The target is a predicted transcription regulator of the SpoVT/AbrB family from Thermococcus.

Target sequence: MKETKEPLAKFHARLDKEGRIAIPKTIREALNIEKNDYVEVIVRKIEINPEKSIIKVLKQGYLVARVGAKGLIFLPADLKRDFDLHEKDIIEVLLLGYHKFDELVSEKGKKLLSKVQTSGKWIEVKQDELIPEDKVMKHFTYVFV

Starting minibinder sequence: ERKFKITILDPFAFSKVKDAIITAYNKKDYLEVYLKYKGKIYMLKIPKKKKDDFGYYDVTIKESDLKKAKIVN

Co-folded model of the target and the binder:
């Protein structure tokens, strides 16, 4: 079951050679996101035209990922393949939510276990699916392909 | 004193924490930072500092810094 939320953060991240991206330290500190917690994200394959201030969104995927050391999360291998993502590519990440590891032992956590057990899997987000925009992001025009 | 923090790779980032939204844009000579807080939108131009291990800029704005910020509401 998918829940659509206003994102807690939107940032750009560089894919490393192991297929990981970093959740920024300032976000992790502000939200108390730690190693072994899980994050809900939308990742976007983008093309940036800085001269025209355009960001073209080519593909979008929803996933739940376990947070590793230094805030690193793995992108699923089949997502990387389907999006044709390579080392040093810059992607856009929308942080929708997170789940503390300690909460997984509660009654609510029992229901969340099935959600986090899909880590390493991903769901395509359709091009026409609306995701809330921050009104102060006036500097770039988005084009969804 | 409350601090507002954001980390940015090109071209921008935003985050929402409690009652504040902070957005940063990577400009040629500075970071252009907007803070929506307590019904106002502030703008500050922040010098670029040393990048972190992942090549990102970290920005911290103190609440006292808002006294010299441009209000763009």
């Amino acid at each position: 079951m998918k829940e659509t939320k206003e994102p807690l953060a939107k940032f750009h991240a560089r894919l490393d050679k192991e297929g990981r991206i970093a959740i920024p330290k300032t976000i992790r500190e502000a939200l108390n996101i730690e190693k072994n917690d899980y994050v809900e994200v939308i990742v976007r394959k983008i093309e940036i035209n800085p001269e025209k201030s355009i960001i073209k969104v080519l593909k979008q995927g929803y996933l739940v990922a376990r947070v590793g050391a230094k805030g690193l999360i793995f992108l699923p291998a089949d997502l990387k393949r389907d999006f044709d993502l390579h080392e040093k590519d810059i992607i856009e990440v929308l942080l929708l939510g997170y789940h503390k590891f300690d909460e997984l032992v509660s009654e609510k956590g029992k229901k969340l276990l099935s959600k986090v057990q899909t880590s390493g899997k991903w769901i395509e987000v359709k091009q026409d699916e609306l995701i809330p925009e921050d009104k102060v992001m006036k500097h770039f025009t988005y084009v969804f392909v | 004193e409350r601090k507002f923090k954001i980390t940015i790779l090109d071209p921008f980032a935003f985050s929402k924490v409690k009652d504040a939204i902070i957005t940063a844009y990577n400009k040629k000579d500075y970071l252009e930072v907007y803070l929506k807080y307590k019904g106002k939108i502030y703008m500050l131009k922040i010098p670029k500092k040393k990048k972190d291990d992942f090549g990102y800029y970290d920005v911290t704005i103190k609440e006292s810094d808002l006294k010299k910020a441009k209000i763009v509401n």

All structures and effects on binding described here were computed, and none was measured.

## Variant 1: positions 6 and 11

Ile6→Gln and Pro11→Glu together scored below the starting design, which remained the parent. Ile6, in the binder's first strand, had only grazed target Thr26, whereas the loop residue Pro11 had rested against target His12, Ile48 and Phe140. The variant could not be placed reliably on the target. A carboxylate may have been unwelcome in that largely nonpolar patch, although the effects of the two substitutions were not separated.

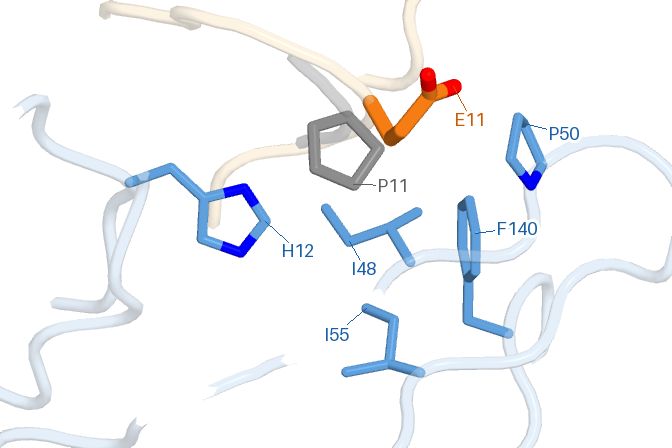
Pro11→Glu near target His12, Ile48 and Phe140, with the old side chain in gray, the new one in orange and target residues in blue. Each close-up shows one of several predicted models, with close polar atoms joined by dashes; some don't hold up in repeat predictions, and the text doesn't count them.

## Variant 2: positions 9 and 10

The loop substitutions Leu9→Tyr and Asp10→Val had an essentially neutral predicted effect and were not retained. Tyr9 preserved the leucine's packing with target His12, Ala13 and Ile90, and added packing and a hydrogen bond with target Arg14. Asp10 had lain at the margin of target His12 and Ile90, while Val10 hydrogen-bonded to that histidine through its backbone. These additional contacts brought no evident net benefit.

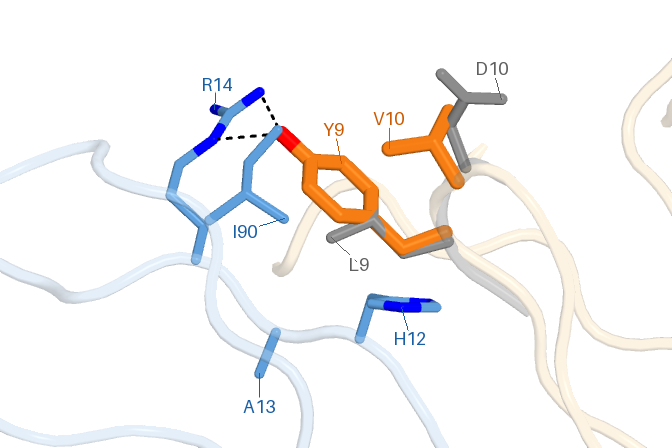
Leu9→Tyr and Asp10→Val beside target His12, Ala13, Arg14 and Ile90.

## Variant 3: position 11

With Pro11→Val in the same loop, the design scored about level with the parent, which was kept. Valine retained the proline's contacts with target Ile48 and Phe140 but not His12, and binder Phe12 lost its backbone hydrogen bond to that histidine. A compact nonpolar side chain therefore appeared sufficient here, even without the proline ring.

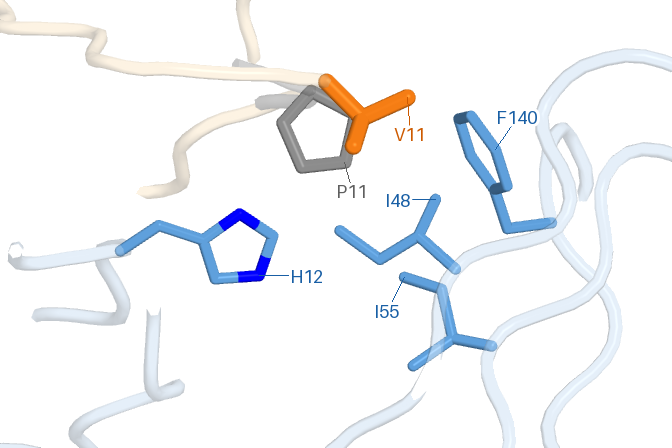
Pro11→Val among target His12, Ile48, Ile55 and Phe140.

## Variant 4: positions 7 and 15

The combination of Thr7→His and Ser15→Trp was disfavored by the calculation and set aside. Thr7, in the first strand, had contacted target Pro24 and Thr26, hydrogen-bonding to the latter through both backbone and side chain. Ser15, in the second strand, had lightly touched target Leu8, Ala9 and Ile27. No dependable model of the complex emerged, and either bulky ring could have crowded a strand lying close to the target.

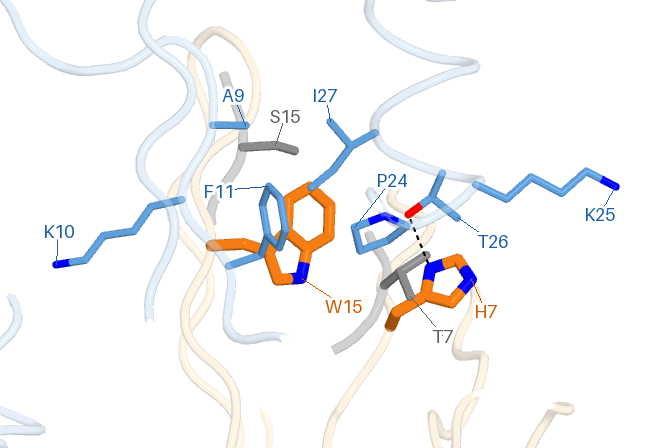
Thr7→His and Ser15→Trp with target Ala9, Pro24, Thr26 and Ile27.

## Variant 5: positions 9 and 25

Leu9→Asp with Tyr25→Asn was predicted to destabilize the complex, so the parent stood. Leu9 had packed against target His12, Ala13 and Ile90. Tyr25, in the third strand, had covered target Met137, His139 and Phe140 and hydrogen-bonded to the methionine's backbone. The new geometry was uncertain, but both shorter, polar replacements would be expected to give up nonpolar packing.

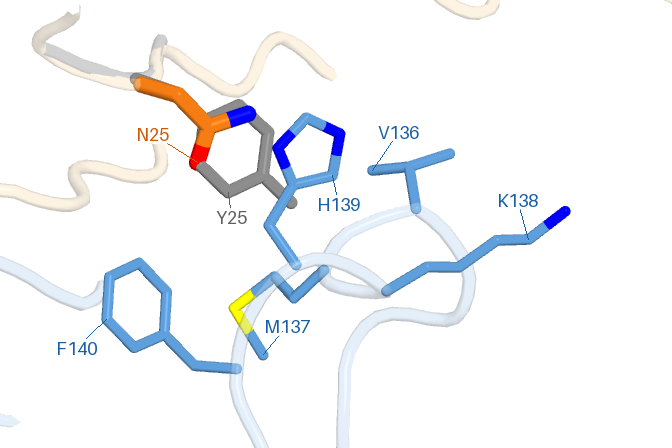
Tyr25→Asn, superimposed on the parent's pose, near target Met137, His139 and Phe140.

## Variant 6: positions 12 and 54

For Phe12→Lys and Phe54→Asp, the predicted effect was negative, and neither was carried forward. Binder Phe12, in the second strand, had been surrounded by target Lys10, His12, Ile55, Phe140 and Tyr142, while the loop residue Phe54 had met target Ala22 and Lys70. The calculation gave no trustworthy arrangement for the variant. Removing both rings plausibly cost packing, and the new lysine may also have been repelled by target Lys10.

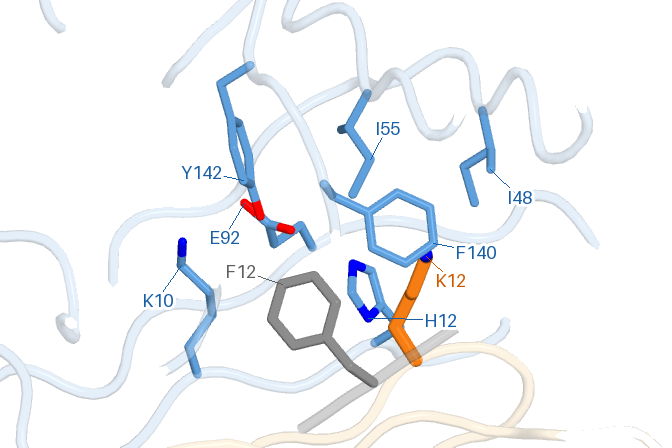
Phe12→Lys, overlaid on the parent's pose, among target Lys10, His12, Ile55, Phe140 and Tyr142.

## Variant 7: positions 5 and 56

A variant carrying Lys5→Thr and Tyr56→Asp scored below the parent and was dropped. In the first strand, Lys5 had lain against target Thr26 and formed a salt bridge with target Glu29; in the sixth, Tyr56 had packed with target Pro24. The replacements' contacts could not be established. Aromatic rings pair well with proline, so losing the tyrosine was one possible cause, though its contribution was not isolated.

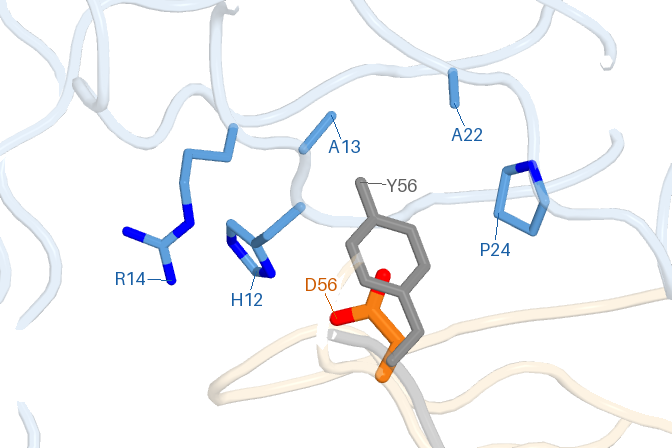
Tyr56→Asp, placed on the parent's pose, near target His12, Ala22 and Pro24.

## Variant 8: position 14

Phe14→Tyr, in the second strand, was favored by the calculation, and this variant became the parent. Tyrosine preserved the packing with target Ala9 and Lys10 and the backbone-to-backbone hydrogen bond with the latter. It exchanged contacts with target Pro7 and Asp134 for Ile131 and Val136, and gained a hydrogen bond to target Glu6. The hydroxyl probably helped by offering a polar group at this partly charged site without sacrificing the ring.

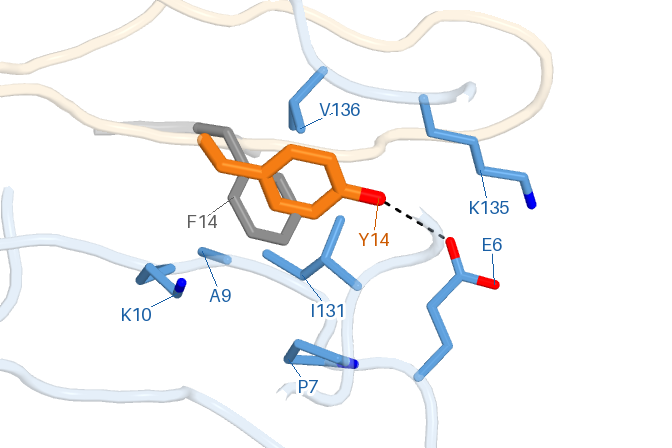
Phe14→Tyr with target Glu6, Ala9, Lys10, Ile131 and Val136.

## Variant 9: positions 12 and 16

Phe12→Ser and Lys16→Glu, both in the second strand, were predicted to destabilize the complex severely and were discarded. Phe12 had occupied the pocket lined by target Ile55, Phe140 and Tyr142. Lys16 had made a backbone hydrogen bond with target Leu8 and a salt bridge with target Glu6, though it also lay near the like charge of target Lys135. No reliable pose was obtained. Serine presumably left the pocket unfilled, and glutamate may have repelled target Glu6.

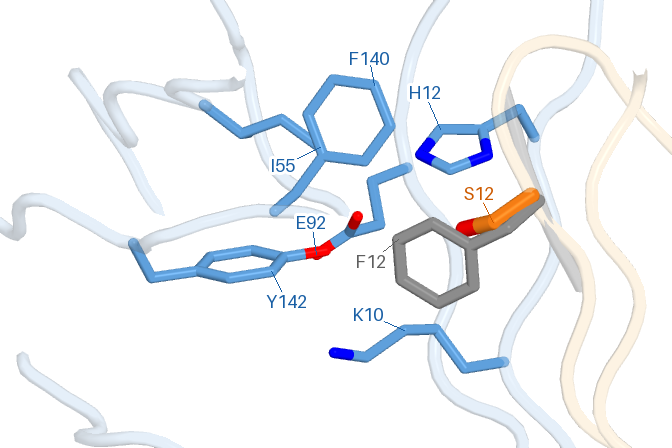
Phe12→Ser, superimposed on the parent's pose, among target Lys10, His12, Ile55, Phe140 and Tyr142.

## Variant 10: positions 9 and 14

Pairing Leu9→Met with Tyr14→Phe gave a design that scored far below the parent, which was retained. Leu9 had contacted target His12, Ala13 and Ile90, and the hydroxyl of Tyr14 had bonded to target Glu6. Removing that hydroxyl reversed an earlier gain. However, this variant lacked a well-defined pose, whereas the starting design had one with Phe14, so the more flexible methionine may have contributed too.

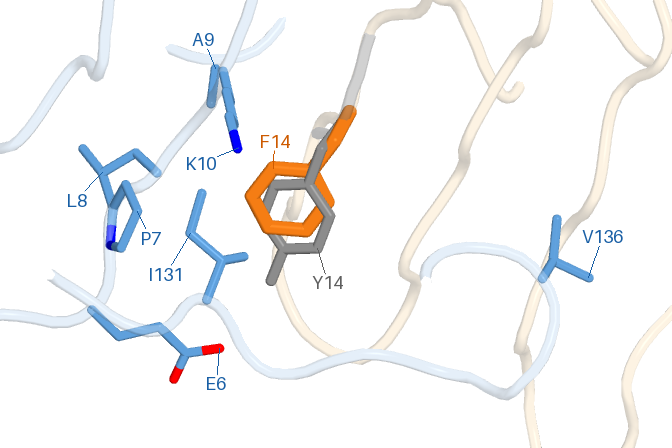
Tyr14→Phe beside target Glu6, Ala9, Lys10, Ile131 and Val136.

## Variant 11: positions 5 and 15

Lys5→Leu and Ser15→Leu had a positive predicted effect, and both passed into the new parent. Leu5 still packed against target Thr26, although the salt bridge to target Glu29 was gone. Where Ser15 had only skimmed target Leu8 and Ala9, Leu15 reached target Ile27. Elsewhere, binder Tyr56 gained a hydrogen bond to the backbone of target His12, and binder Val17 lost contact with target Ala30. Nonpolar coverage of the target helix bearing Thr26 and Ile27 was a likely explanation, but neither leucine was tested alone.

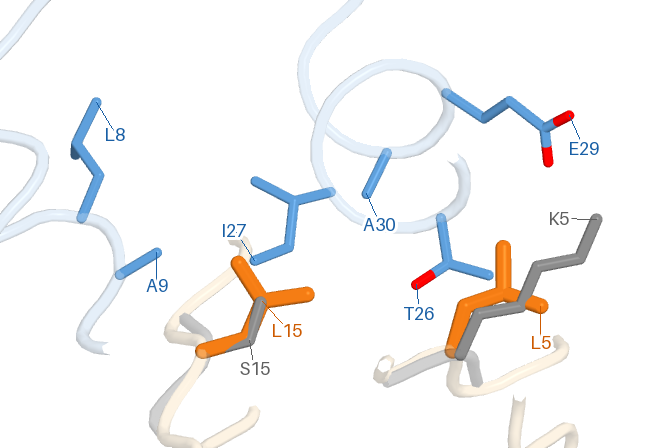
Lys5→Leu and Ser15→Leu with target Leu8, Ala9, Thr26, Ile27 and Glu29.

## Variant 12: positions 14 and 56

Introduced together, Tyr14→Val and Tyr56→Val were strongly disfavored by the calculation, and both tyrosines stayed. In this parent, Tyr14 had packed with target Ala9, Lys10 and Ile131, while Tyr56 had rested on target Pro24 and hydrogen-bonded to the backbones of target His12 and Ala22. The variant's placement was unresolved. Valine suits a strand, but probably lacked the reach for these contacts and had no hydroxyl to offer.

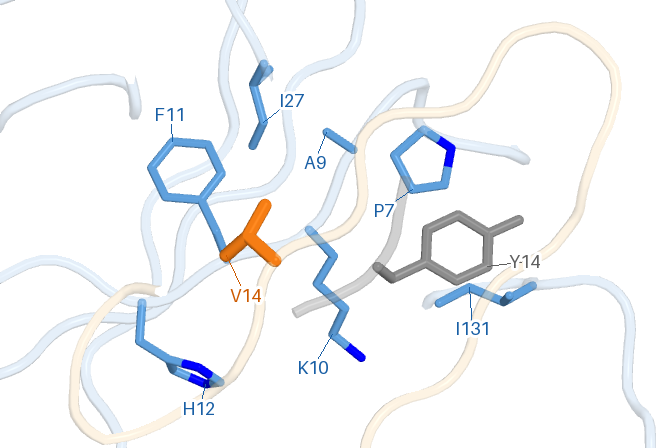
Tyr14→Val, overlaid on the parent's pose, near target Ala9, Lys10 and Ile131.

## Variant 13: position 10

The single loop substitution Asp10→Gln scored below the parent and was not adopted. Both residues made the same backbone hydrogen bond to target His12. Binder Pro11 gained contact with target Ile55, while binder Tyr34 and Phe54 lost their respective contacts with target Met137 and Leu72. Those distant losses may have reflected a small shift of the binder; the contacts at position 10 itself did not explain the result.

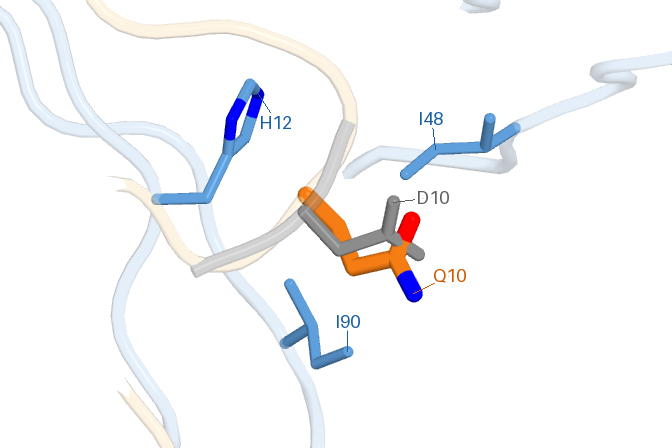
Asp10→Gln near target His12, Ile48 and Ile90.

## Variant 14: positions 7 and 10

Thr7→Gly combined with Asp10→Gly was predicted to stabilize the complex substantially, making this variant the parent. Gly7 kept the backbone hydrogen bond to target Thr26, but lost the threonine's side-chain bond to it and the packing with target Pro24. Gly10 only brushed target His12, to which the aspartate's backbone had bonded. Meanwhile, binder Ile6 gained a backbone hydrogen bond to target Thr26, and binder Leu5 extended its packing to target Glu29 and Ala30.

Removing side chains may have let the first strand settle closer to the target helix, or allowed the loop to relax. The benefit could not be assigned to either glycine individually.

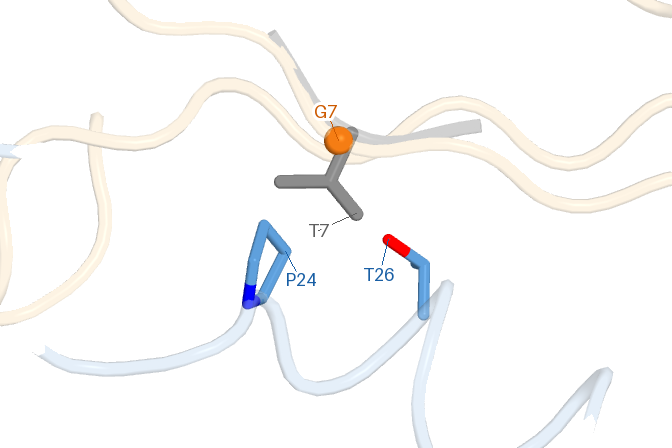
Thr7→Gly beside target Pro24 and Thr26.

## Variant 15: positions 12 and 17

Phe12→Tyr and Val17→Gln left the predicted stability about unchanged and were not kept. Tyr12 maintained the phenylalanine's pocket contacts and added hydrogen bonds to target Lys10 and Tyr142. Further along the second strand, Gln17 traded the valine's contact with target Leu31 for packing against target Ala30 and a hydrogen bond to its backbone. The new bonds may have merely repaid the cost of removing polar groups from water.

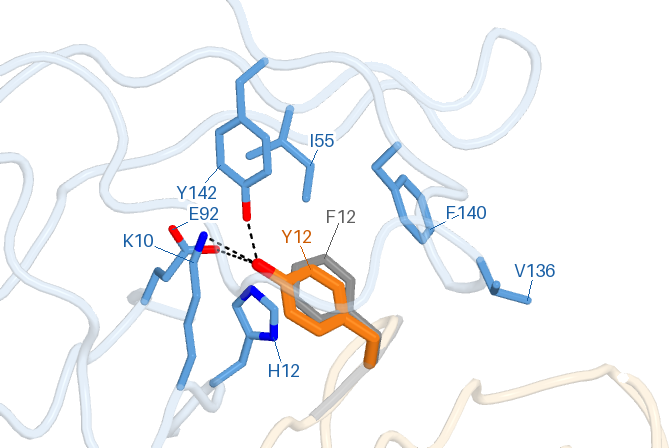
Phe12→Tyr among target Lys10, His12, Ile55, Phe140 and Tyr142.

## Variant 16: positions 5 and 6

The first-strand pair Leu5→Val and Ile6→His was neither favored nor disfavored appreciably, leaving the parent in place. Val5 retained contact with target Thr26 and Ala30 but no longer reached Glu29. His6 preserved the backbone hydrogen bond to target Thr26 and added packing with target Ile27. The strand seemed to tolerate these side chains while its backbone interaction persisted.

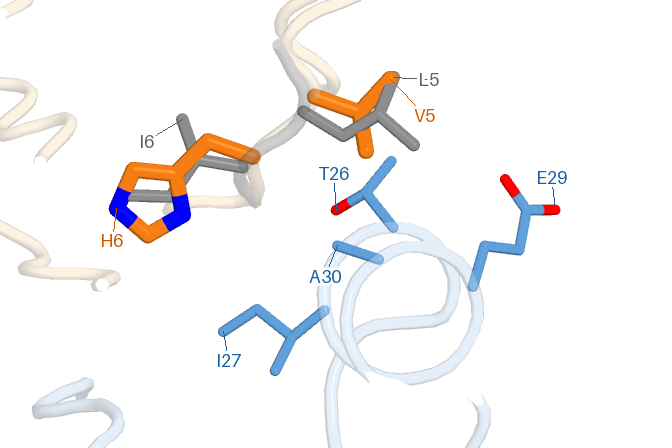
Leu5→Val and Ile6→His along target Thr26, Ile27, Glu29 and Ala30.

## Variant 17: positions 12 and 54

With Phe12→Leu and Phe54→Trp, the design scored roughly the same as the parent and did not replace it. Leu12 still contacted target Lys10, His12 and Phe140, though not Ile55 or Tyr142. Trp54 kept the packing with target Ala22 and Leu72 and lost that with Lys70. An aromatic ring thus seemed dispensable at position 12 if hydrophobic bulk remained, although the two substitutions might have offset each other.

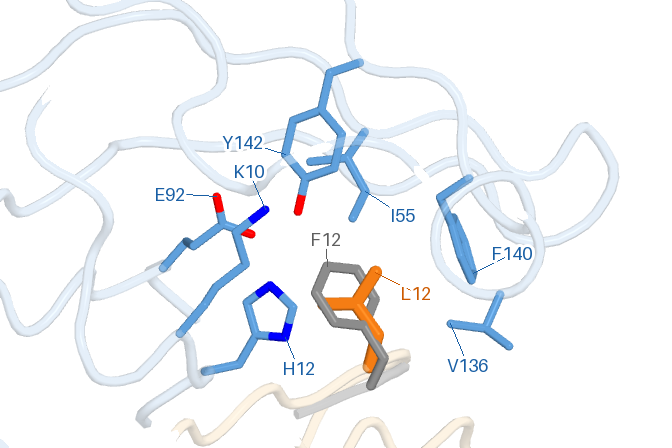
Phe12→Leu among target Lys10, His12, Ile55, Phe140 and Tyr142.

## The resulting design and the target's preferences

The best design was variant 14, which scored far above the start and had a confidently predicted interface. It carried Lys5→Leu, Thr7→Gly, Asp10→Gly, Phe14→Tyr and Ser15→Leu.

Final sequence: ERKFLIGILGPFAYLKVKDAIITAYNKKDYLEVYLKYKGKIYMLKIPKKKKDDFGYYDVTIKESDLKKAKIVN

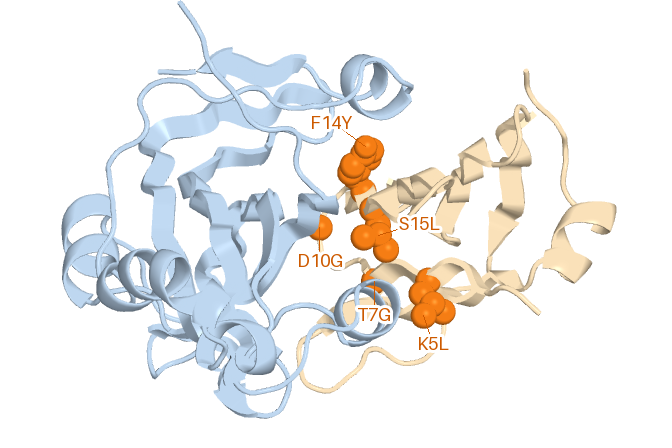
The whole final complex, with the target in pale blue, the binder in pale orange and side chains differing from the start as orange spheres.

The predictions favored a binder whose second strand paired with the target backbone, through Tyr14 to target Lys10 and Lys16 to target Leu8. Tyrosine was preferred to phenylalanine at position 14, although its hydrogen bond to target Glu6 did not persist in the final model. Around target His12 and Phe140, the calculation accepted proline or valine at binder position 11 and a large, mostly hydrophobic residue at position 12, whether phenylalanine, tyrosine or leucine. Binder Leu9, Tyr25, Phe54 and Tyr56 supplied further packing, with tyrosine tolerated at 9 and tryptophan at 54.

Along the target helix from Thr26 to Leu31, the favored arrangement combined aliphatic residues at binder positions 5 and 15 with backbone hydrogen bonds from positions 6 and 7. Glycines at 7 and in the loop at 10 were strongly favored as a pair.

The predictions argued against glutamine at binder position 10. Less certainly, because the substitutions came in pairs, they also argued against bulky rings at 7 and 15, charges at 9, 11, 12, 54 and 56, charge reversal at 16, and small replacements for the aromatic residues at 12, 14, 25 and 56. Extra side-chain hydrogen bonds often brought no predicted gain, and the best-scoring binder combined close backbone contact with well-fitted nonpolar packing.